Fitting a minibinder to an N-acetyltransferase

On this N-acetyltransferase from Alphaproteobacteria, the binder covers a surface that runs from a patch near the amino terminus, along a helix with exposed alanines and past several tryptophans, into a largely hydrophobic pocket. The 78-residue minibinder lays its strands and two helices over the first part and extends its tail into the pocket. Nothing here is measured in a lab: the structures and the effect of every edit are computed predictions.

Target sequence: MIRTPRLILRPARPSDLADVHAMLSDRRAMRYWSRPEHETMQESRDWLAALIANDADDYLIEHQGRIIGKAGMWRIPEVGFLLHPDFQRQGLASEAMEAVIPHLFATHALPELVAEADPRNAASLKLLSRLGFVETRRASRTMQWRDEWCDSVYFALKRDDWQRRGR

Starting binder sequence: MKYDLSYDATAEEYTFTAEDGTSITVPEDEFFDLMKNGLFVYDAETDTITILTPEESAEQKEKNKAAIEDYKAARQRF

Predicted starting complex, target first:
């Protein structure tokens, strides 16, 4: 469990399903993520079960007793992030990731963390830049989102660079 | 067999309570290990768990492995 001034970052629990579904069924939240919004509770149940079973430090973001996002390492050494649109533009994304990154480096002895974003997702690109991630490559047509082919930008954050920031 | 599930955030413990009132309490880390290994399933609609037979548990463990692989394959972007 990781605590910040406004957030609790913790492992998912079975009782999180309703909040997780509310987030994963929101079209705005899922617009640039890996797949379209969930249409059924069963899709969210399957996703939550897999998250709970995953042993790679991937956390739900709790704010005032509600799950509003996720942050962490969903596949070593790759980090992902999602925040419900109603909670964006409040510094919560930076607050969550600034707490998660040092925990991941301390726990896993990794030389770097990596990330992927849609180049059209300006908010995520700015967040990754603020956290010190550096673009490593771009690729076209890396995933299909409904009938739309999407591009990707890839990033890395080296442990040594993070530590030089005084964290 | 079905149990009511409750969580104590201060103790970081889960309690399974049977219909007859008997209960078992486990630490949160142990609870997740048991679930991952397919020893029970959770029903979010009723907030209950079902403890699985050995045959059901083996099947559930394979389903959990497949779900983890799908989770890792789906790529989760920023």
């Amino acid at each position: 469990m990781i605590r910040t001034p406004r957030l609790i970052l913790r492992p998912a629990r079975p009782s999180d399903l309703a909040d997780v579904h509310a987030m994963l069924s929101d079209r705005r939240a899922m617009r640039y993520w890996s797949r379209p919004e969930h249409e059924t509770m069963q899709e969210s149940r399957d996703w939550l079960a897999a998250l709970i079973a995953n042993d790679a430090d991937d956390y739900l973001i709790e704010h005032q007793g509600r799950i509003i996002g996720k942050a962490g390492m969903w596949r070593i050494p790759e980090v992902g992030f999602l925040l419900h649109p109603d909670f964006q533009r409040q510094g919560l994304a930076s607050e969550a990731m600034e707490a998660v990154i040092p925990h991941l480096f301390a726990t896993h002895a990794l030389p770097e963390l990596v990330a992927e974003a849609d180049p059209r997702n300006a908010a995520s690109l700015k967040l990754l830049s603020r956290l010190g991630f550096v673009e490593t490559r771009r690729a076209s047509r890396t995933m299909q989102w409904r009938d739309e082919w999407c591009d990707s930008v890839y990033f890395a954050l080296k442990r040594d660079d993070w530590q030089r920031r005084g964290r | 067999m079905k149990y009511d599930l409750s969580y104590d955030a201060t103790a970081e413990e889960y309690t399974f309570t049977a219909e007859d009132g008997t209960s078992i309490t486990v630490p949160e880390d142990e609870f997740f290990d048991l679930m991952k290994n397919g020893l029970f399933v959770y029903d979010a609609e009723t907030d209950t768990i079902t403890i699985l037979t050995p045959e059901e548990s083996a099947e559930q463990k394979e389903k959990n492995k497949a779900a983890i692989e799908d989770y890792k394959a789906a790529r989760q972007r920023f």

What happens when I68V and Q76G shorten two binder side chains? Ile68 rests on target Ala53, while Gln76 lies against target Trp33 and Trp74 and hydrogen-bonds to Lys70. Predicted affinity stays about the same, so the start remains the working design. Val68 touches target Ala53 and Asn54, and Gly76 keeps only a backbone hydrogen bond to Trp74. Binder Tyr71 picks up a bond to Lys70, which may offset the loss.

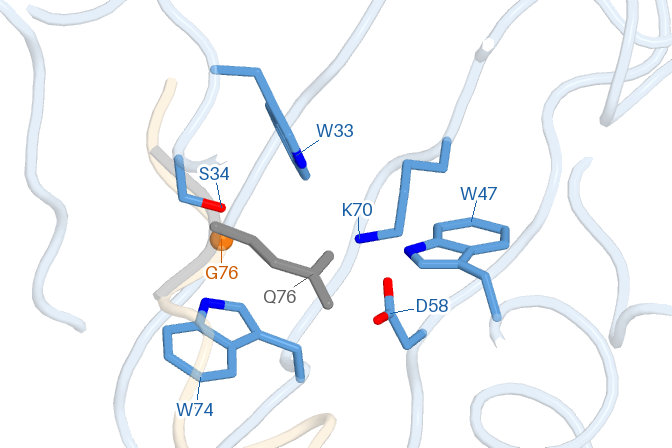
Q76G, with the old side chain in gray, the new residue in orange, and target residues including Trp33, Lys70 and Trp74 in blue. In every panel, a dashed line is a polar contact in that particular model; the discussion ignores those that don't recur across predictions.

How does the binder fare with E28Q and A67L, given that Glu28 forms a salt bridge with target Arg13 and Ala67 only grazes target Ala50? The pair is predicted to strengthen binding, and both edits are kept. Gln28 has no lasting partner, but Leu67 reaches target Asp46, and binder Asp70 and Ala74 engage target Arg35. Broader contact along the second helix may outweigh the lost bridge, though neither edit is tested alone.

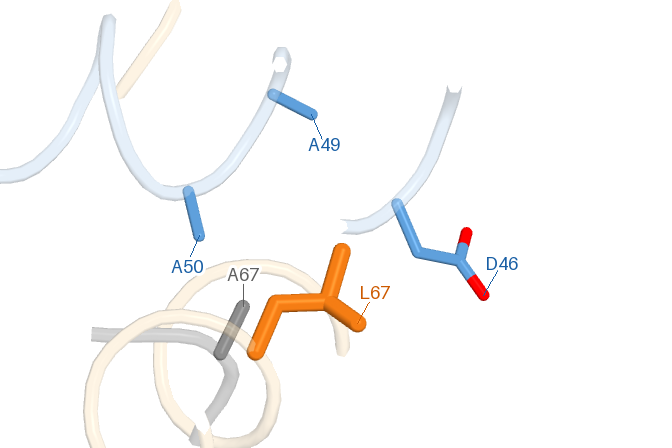
A67L beside target Asp46, Ala49 and Ala50.

In the working design, Met35 of the first helix touches target Pro14. What does M35F do? Predicted affinity increases, and the edit is carried forward. Phe35 settles against target Ala49 and Ile52, while binder Tyr14 takes up contact with Pro14. A broad, rigid ring probably covers this nonpolar face of the target helix better than flexible methionine.

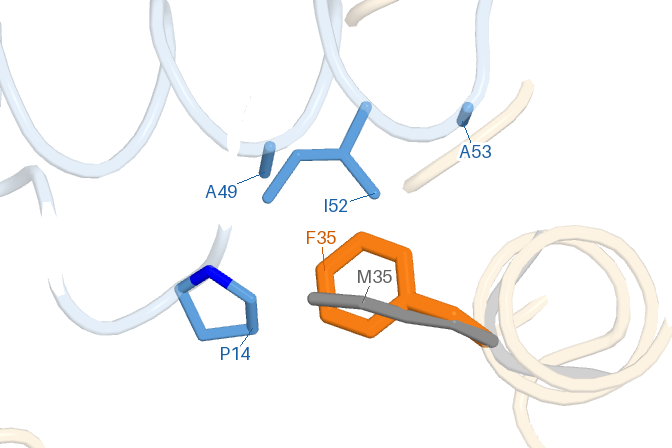
M35F with target Pro14, Ala49, Ile52 and Ala53.

What if I68V is paired with Q76N, where Ile68 still meets target Ala53 and Gln76 meets target Trp33, Lys70 and Trp74? This mutant is predicted to bind more strongly and becomes the working design. Val68 touches target Ala50, Ala53 and Asn54. Asn76 keeps glutamine's partners and adds a backbone hydrogen bond to Trp74. The shorter amide may seat the tail more snugly, but the earlier I68V mutant had a different background, so the credit cannot be divided.

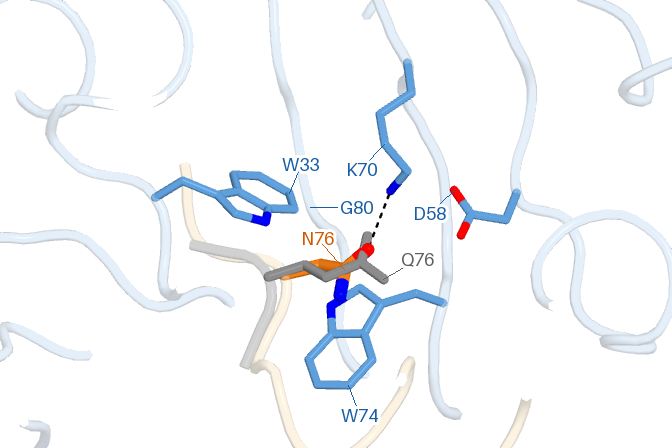
Q76N among target Trp33, Lys70 and Trp74.

Binder Phe35 now covers target Ala49, Ile52 and Ala53, and Arg75 in the tail pairs with target Glu116 while contacting Ser34, Thr142 and Met143. What follows from F35K with R75V? Predicted affinity decreases sharply, and both edits are dropped. The binder cannot be placed reliably, so its new contacts are unknown. A charge on a nonpolar patch and the loss of arginine's polar bonds are both plausible causes.

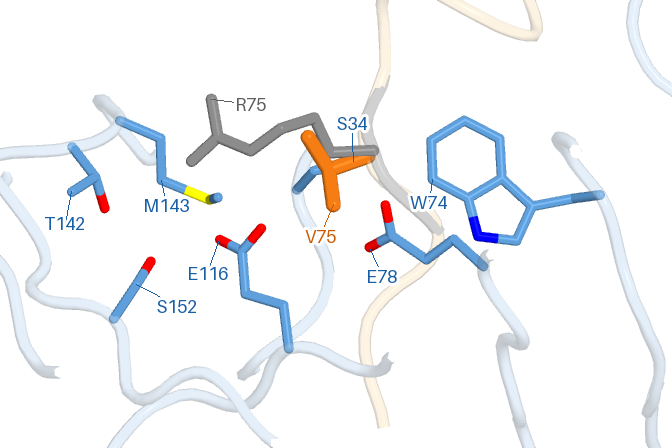
R75V with target Ser34, Glu116, Thr142 and Met143.

What about Y14Q, N64D, Y71E and A74S together? Tyr14 touches target Pro14, Asn64 skims Ala53, and Ala74 meets Ser34 and Arg35. Binder Tyr71 sits among target Trp47, Ala50 and Trp74, hydrogen-bonding to Asp58 and Lys70. The set is predicted to weaken binding greatly and is discarded. No dependable arrangement of the complex emerges. Trading a ring for a negative charge near Asp58 is a reasonable suspect, though any of the edits could contribute.

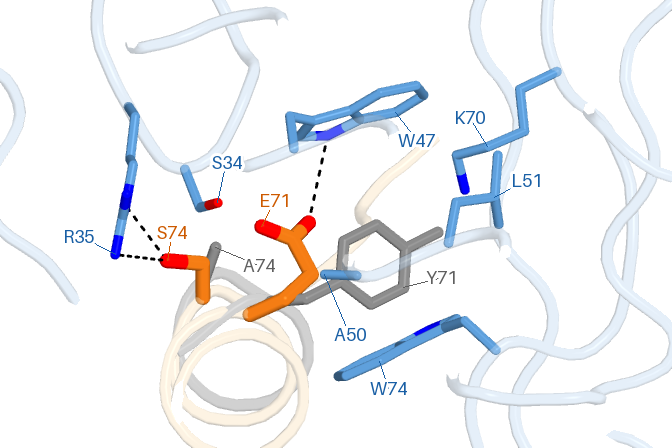
Y71E and A74S with target Ser34, Arg35, Trp47, Lys70 and Trp74.

How do Y14I and F78I play out? Tyr14 leans on target Pro14, and the terminal Phe78 fills the target pocket formed by Val79, Gly80, Phe81, Met97, Ala115, Leu127 and Leu128. The result is a large decrease in predicted affinity, so the working design stands. Ile14 makes no consistent contact. Ile78 stays at the pocket but misses Val79, Met97, Ala115 and Leu127, suggesting that it is too short to fill it, although the edit at 14 may also matter.

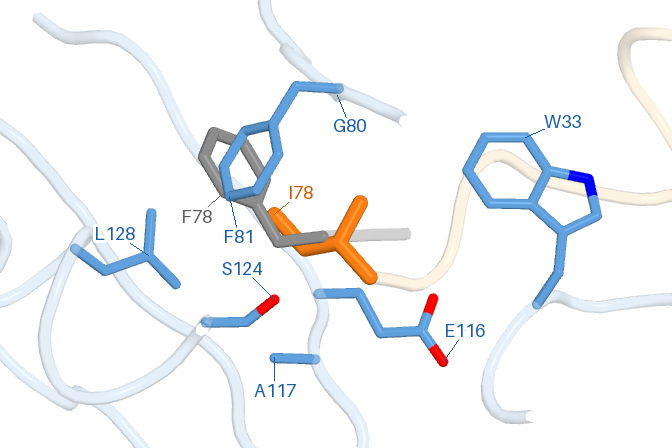
F78I with target Gly80, Phe81, Ala117 and Leu128.

Binder Phe32 touches target Pro11 and Ile52, and Tyr71 combines aromatic packing with hydrogen bonds to target Asp58 and Lys70. Where do F32L and Y71W lead? They are predicted to weaken binding substantially and are not kept. Leu32 shifts to target Arg13. Trp71 still lies against target Trp47 and Trp74 but makes neither hydrogen bond. This hints that tyrosine's hydroxyl matters, with the caveat that F32L comes along.

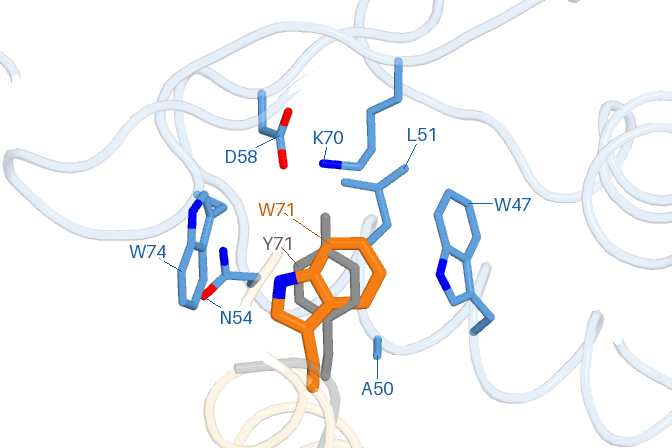
Y71W among target Trp47, Asp58, Lys70 and Trp74.

What does K72Q do at the end of the second helix, where Lys72 lies against target Trp74? Predicted affinity hardly moves, and lysine stays. Gln72 hydrogen-bonds to target Asn54 instead, apparently exchanging one modest contact for another.

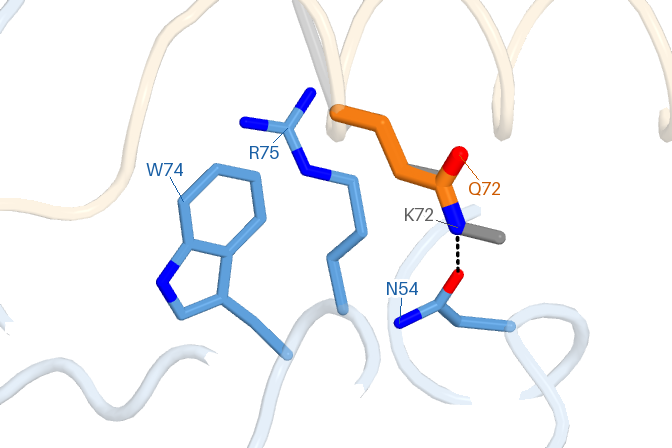
K72Q near target Asn54, Trp74 and Arg75.

What comes of combining N64I, K72L, N76I and R77M? Asn64 brushes target Ala53, Lys72 touches Trp74, and Asn76 contacts Trp33, Lys70 and Trp74. Binder Arg77 forms salt bridges with target Glu116 and Asp118 and hydrogen bonds with Tyr32, Asp151 and Ser152. Binding is predicted to weaken severely, and the mutant is set aside. Its placement is too uncertain to read contacts from. Methionine cannot reproduce arginine's charged network, a likely cost, but that edit is not isolated.

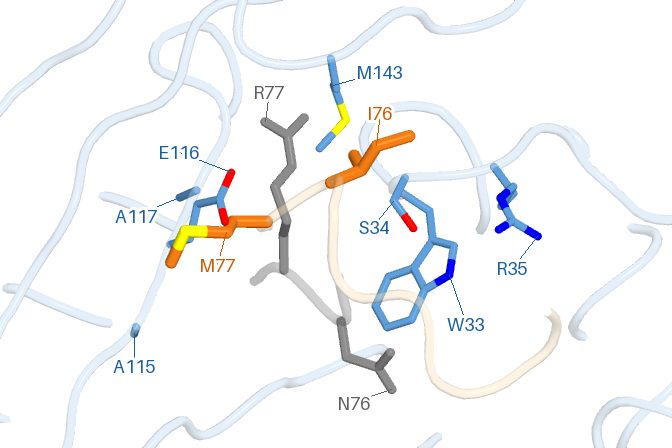
R77M and N76I, laid onto the working design's pose, with target Trp33, Glu116, Ala117 and Met143.

How does F35V compare with the phenylalanine that spans target Ala49, Ile52 and Ala53? Predicted affinity decreases steeply, so Phe35 remains. Of those partners, valine reaches only Ile52. Together with the methionine comparison, this suggests that being hydrophobic is not enough here, and that the side chain also needs breadth.

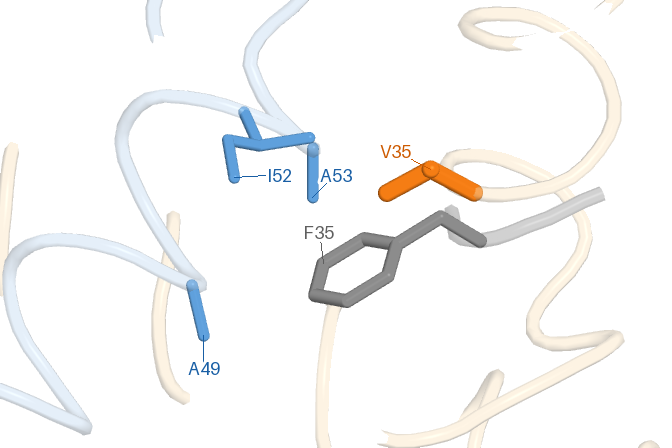
F35V facing target Ala49, Ile52 and Ala53.

Next door, binder Lys36 touches target Ala53 and forms a salt bridge with Asp55. What is the effect of K36M? It is predicted to weaken binding by a wide margin and is rejected. Met36 preserves the Ala53 contact but cannot pair with Asp55. Because methionine is similar in shape and no other contact changes, the missing positive charge is the likely reason.

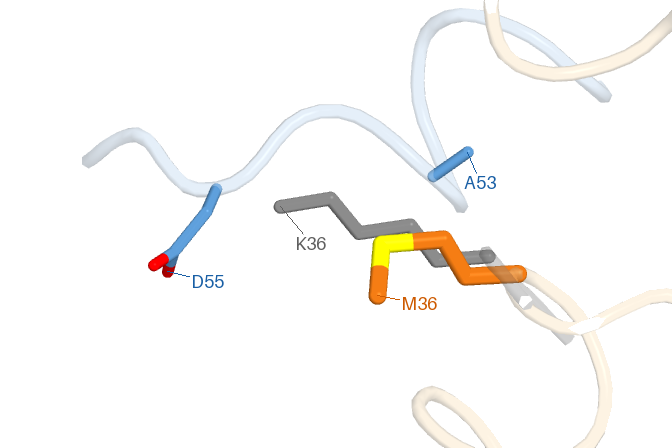
K36M beside target Ala53 and Asp55.

What happens when N76W puts a large ring where Asn76 meets target Trp33, Lys70 and Trp74? There is little change in predicted affinity, and asparagine is retained. Trp76 adds contacts with target Ser34 and Trp47 but gives up the hydrogen bond to Lys70. The site seems to accept very different sizes, with extra packing perhaps balancing the lost bond.

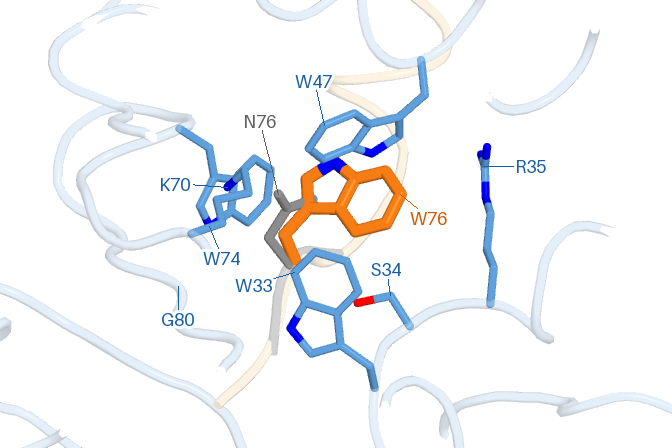
N76W among target Trp33, Ser34, Trp47, Lys70 and Trp74.

With Tyr14 on target Pro14 and Phe78 in the hydrophobic pocket, what should we expect of Y14Q and F78Y? Predicted affinity decreases markedly, and neither edit is adopted. Gln14 only skims target Arg13. Tyr78 loses most of the pocket lining, lying instead against target Trp33, Phe81 and Leu82 and hydrogen-bonding to Gln88. Its hydroxyl may be unwelcome in the nonpolar interior, though once again Tyr14 is lost at the same time.

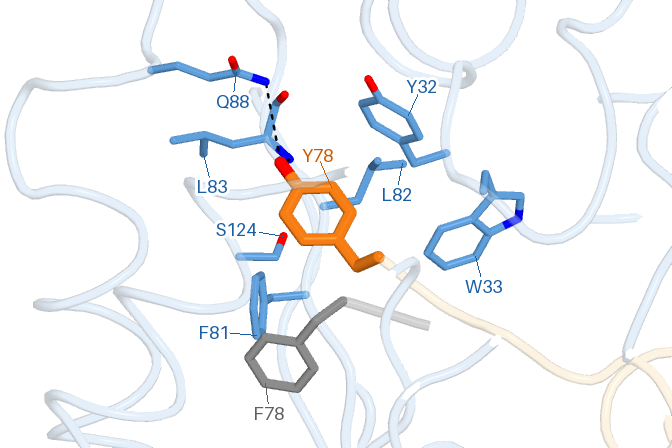
F78Y with target Trp33, Phe81, Leu82 and Gln88.

How does a mutant carrying Y7F, F32K, N64I and R75N fare? Tyr7 touches target Arg13, Phe32 meets Pro11 and Ile52, and Asn64 grazes Ala53. Binder Arg75 has its salt bridge to target Glu116 and contacts with Ser34, Thr142 and Met143. The combination is predicted to strengthen binding, and all four edits enter the working design. Phe7 and Ile64 keep the old contacts, Lys32 touches target Ala53 and bonds to the Asn54 backbone, and Asn75 hydrogen-bonds to Glu116. These contacts do not readily explain the gain, but in this setting neither Phe32 nor Arg75 is indispensable.

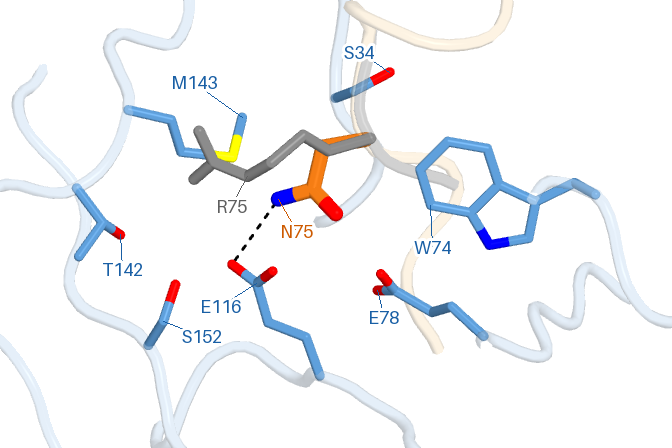
R75N with target Ser34, Glu116, Thr142 and Met143.

What do D8N and K63Y change, when neither Asp8 in the binder's first strand nor Lys63 in its second helix regularly meets the target? Predicted binding is essentially unchanged, so the edits are left out. Asn8 remains out of contact, and Tyr63 gains a hydrogen bond to target Asp46. A bond at the rim may do little more than replace one with water.

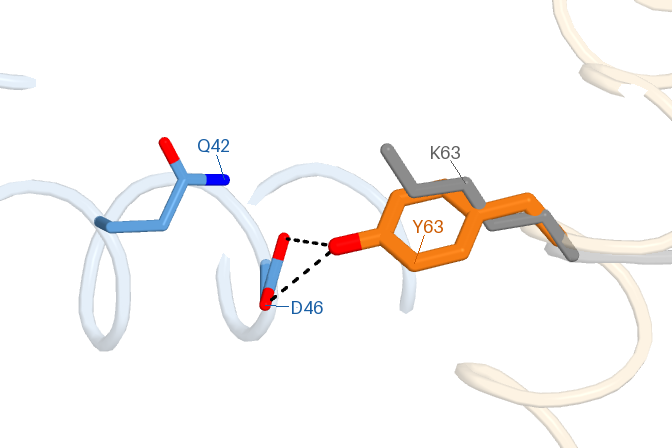
K63Y near target Gln42 and Asp46.

And if K63Y comes with D4T, at another first-strand position that likewise lacks a target partner? Predicted affinity again holds level, and the working design stays as it is. Thr4 finds no partner, while Tyr63 makes the same bond to target Asp46, reinforcing the impression that this contact adds little.

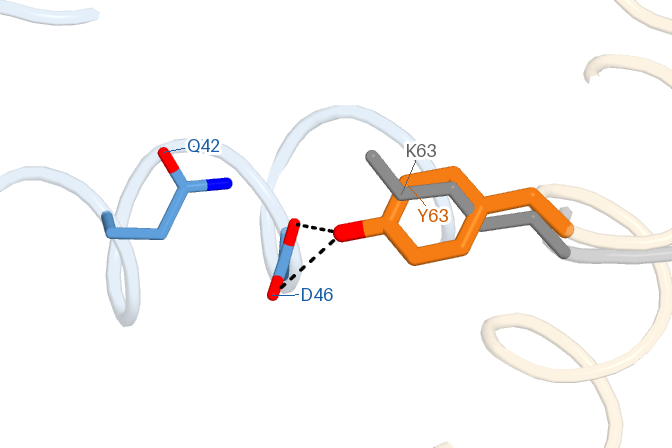
K63Y in the mutant that also carries D4T, with target Gln42 and Asp46.

Binder Lys36 still touches target Ala53 and pairs with Asp55, and the backbone of Ala74 hydrogen-bonds to target Ser34. What results from K36F with A74T? The pair is predicted to weaken binding and is not carried forward. Phe36 retains only Ala53, and Thr74 exchanges Ser34 for packing and a hydrogen bond with target Arg35. Loss of the Asp55 bridge would fit the K36M result, though threonine's share is unknown.

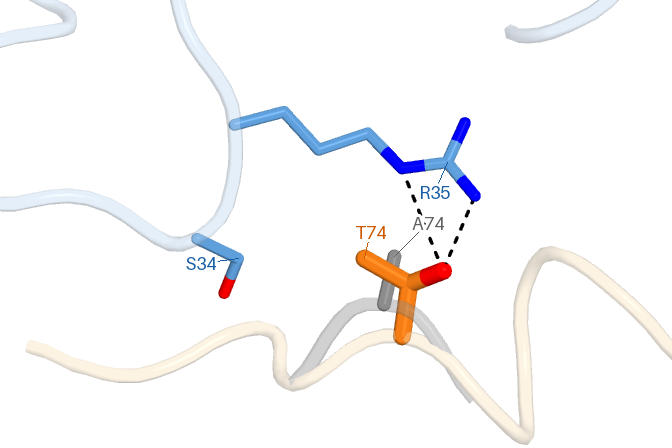
A74T beside target Ser34 and Arg35.

The best design overall is the working design with Y7F, E28Q, F32K, M35F, N64I, A67L, I68V, R75N and Q76N. It is predicted to bind far more strongly than the start, and its interface is modelled with confidence.

Final binder sequence: MKYDLSFDATAEEYTFTAEDGTSITVPQDEFKDLFKNGLFVYDAETDTITILTPEESAEQKEKIKALVEDYKAANNRF

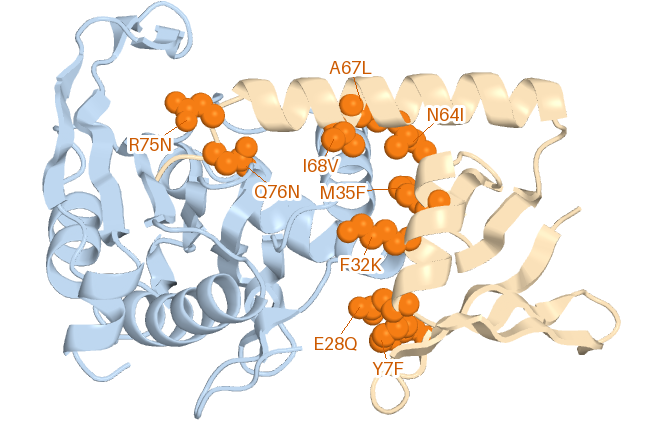
The whole final complex, with the target in pale blue, the binder in pale orange, and side chains that differ from the start as orange spheres.

What, then, does this target want from a binder? The predictions most clearly favor two features of the first helix, each tested by single edits: a broad hydrophobic ring at 35 over target Ala49, Ile52 and Ala53, and a positive side chain at 36 for target Asp55. On the less direct evidence of combined edits, they favor tyrosine at 71 for target Trp47, Trp74, Asp58 and Lys70, arginine at 77 for target Glu116 and Asp118, phenylalanine at 78 for the pocket, and tyrosine at 14 against target Pro14.

Binder Leu67 and Val68 arrive in favorable combinations and sit against the target helix, while positions 63, 72 and 76 tolerate change, and 32 and 75 can accept polar residues. The predictions argue against shrinking the side chain at 35, removing the charge at 36, stripping the polar groups from 71 or 77, and putting a branched or hydroxyl-bearing side chain at 78.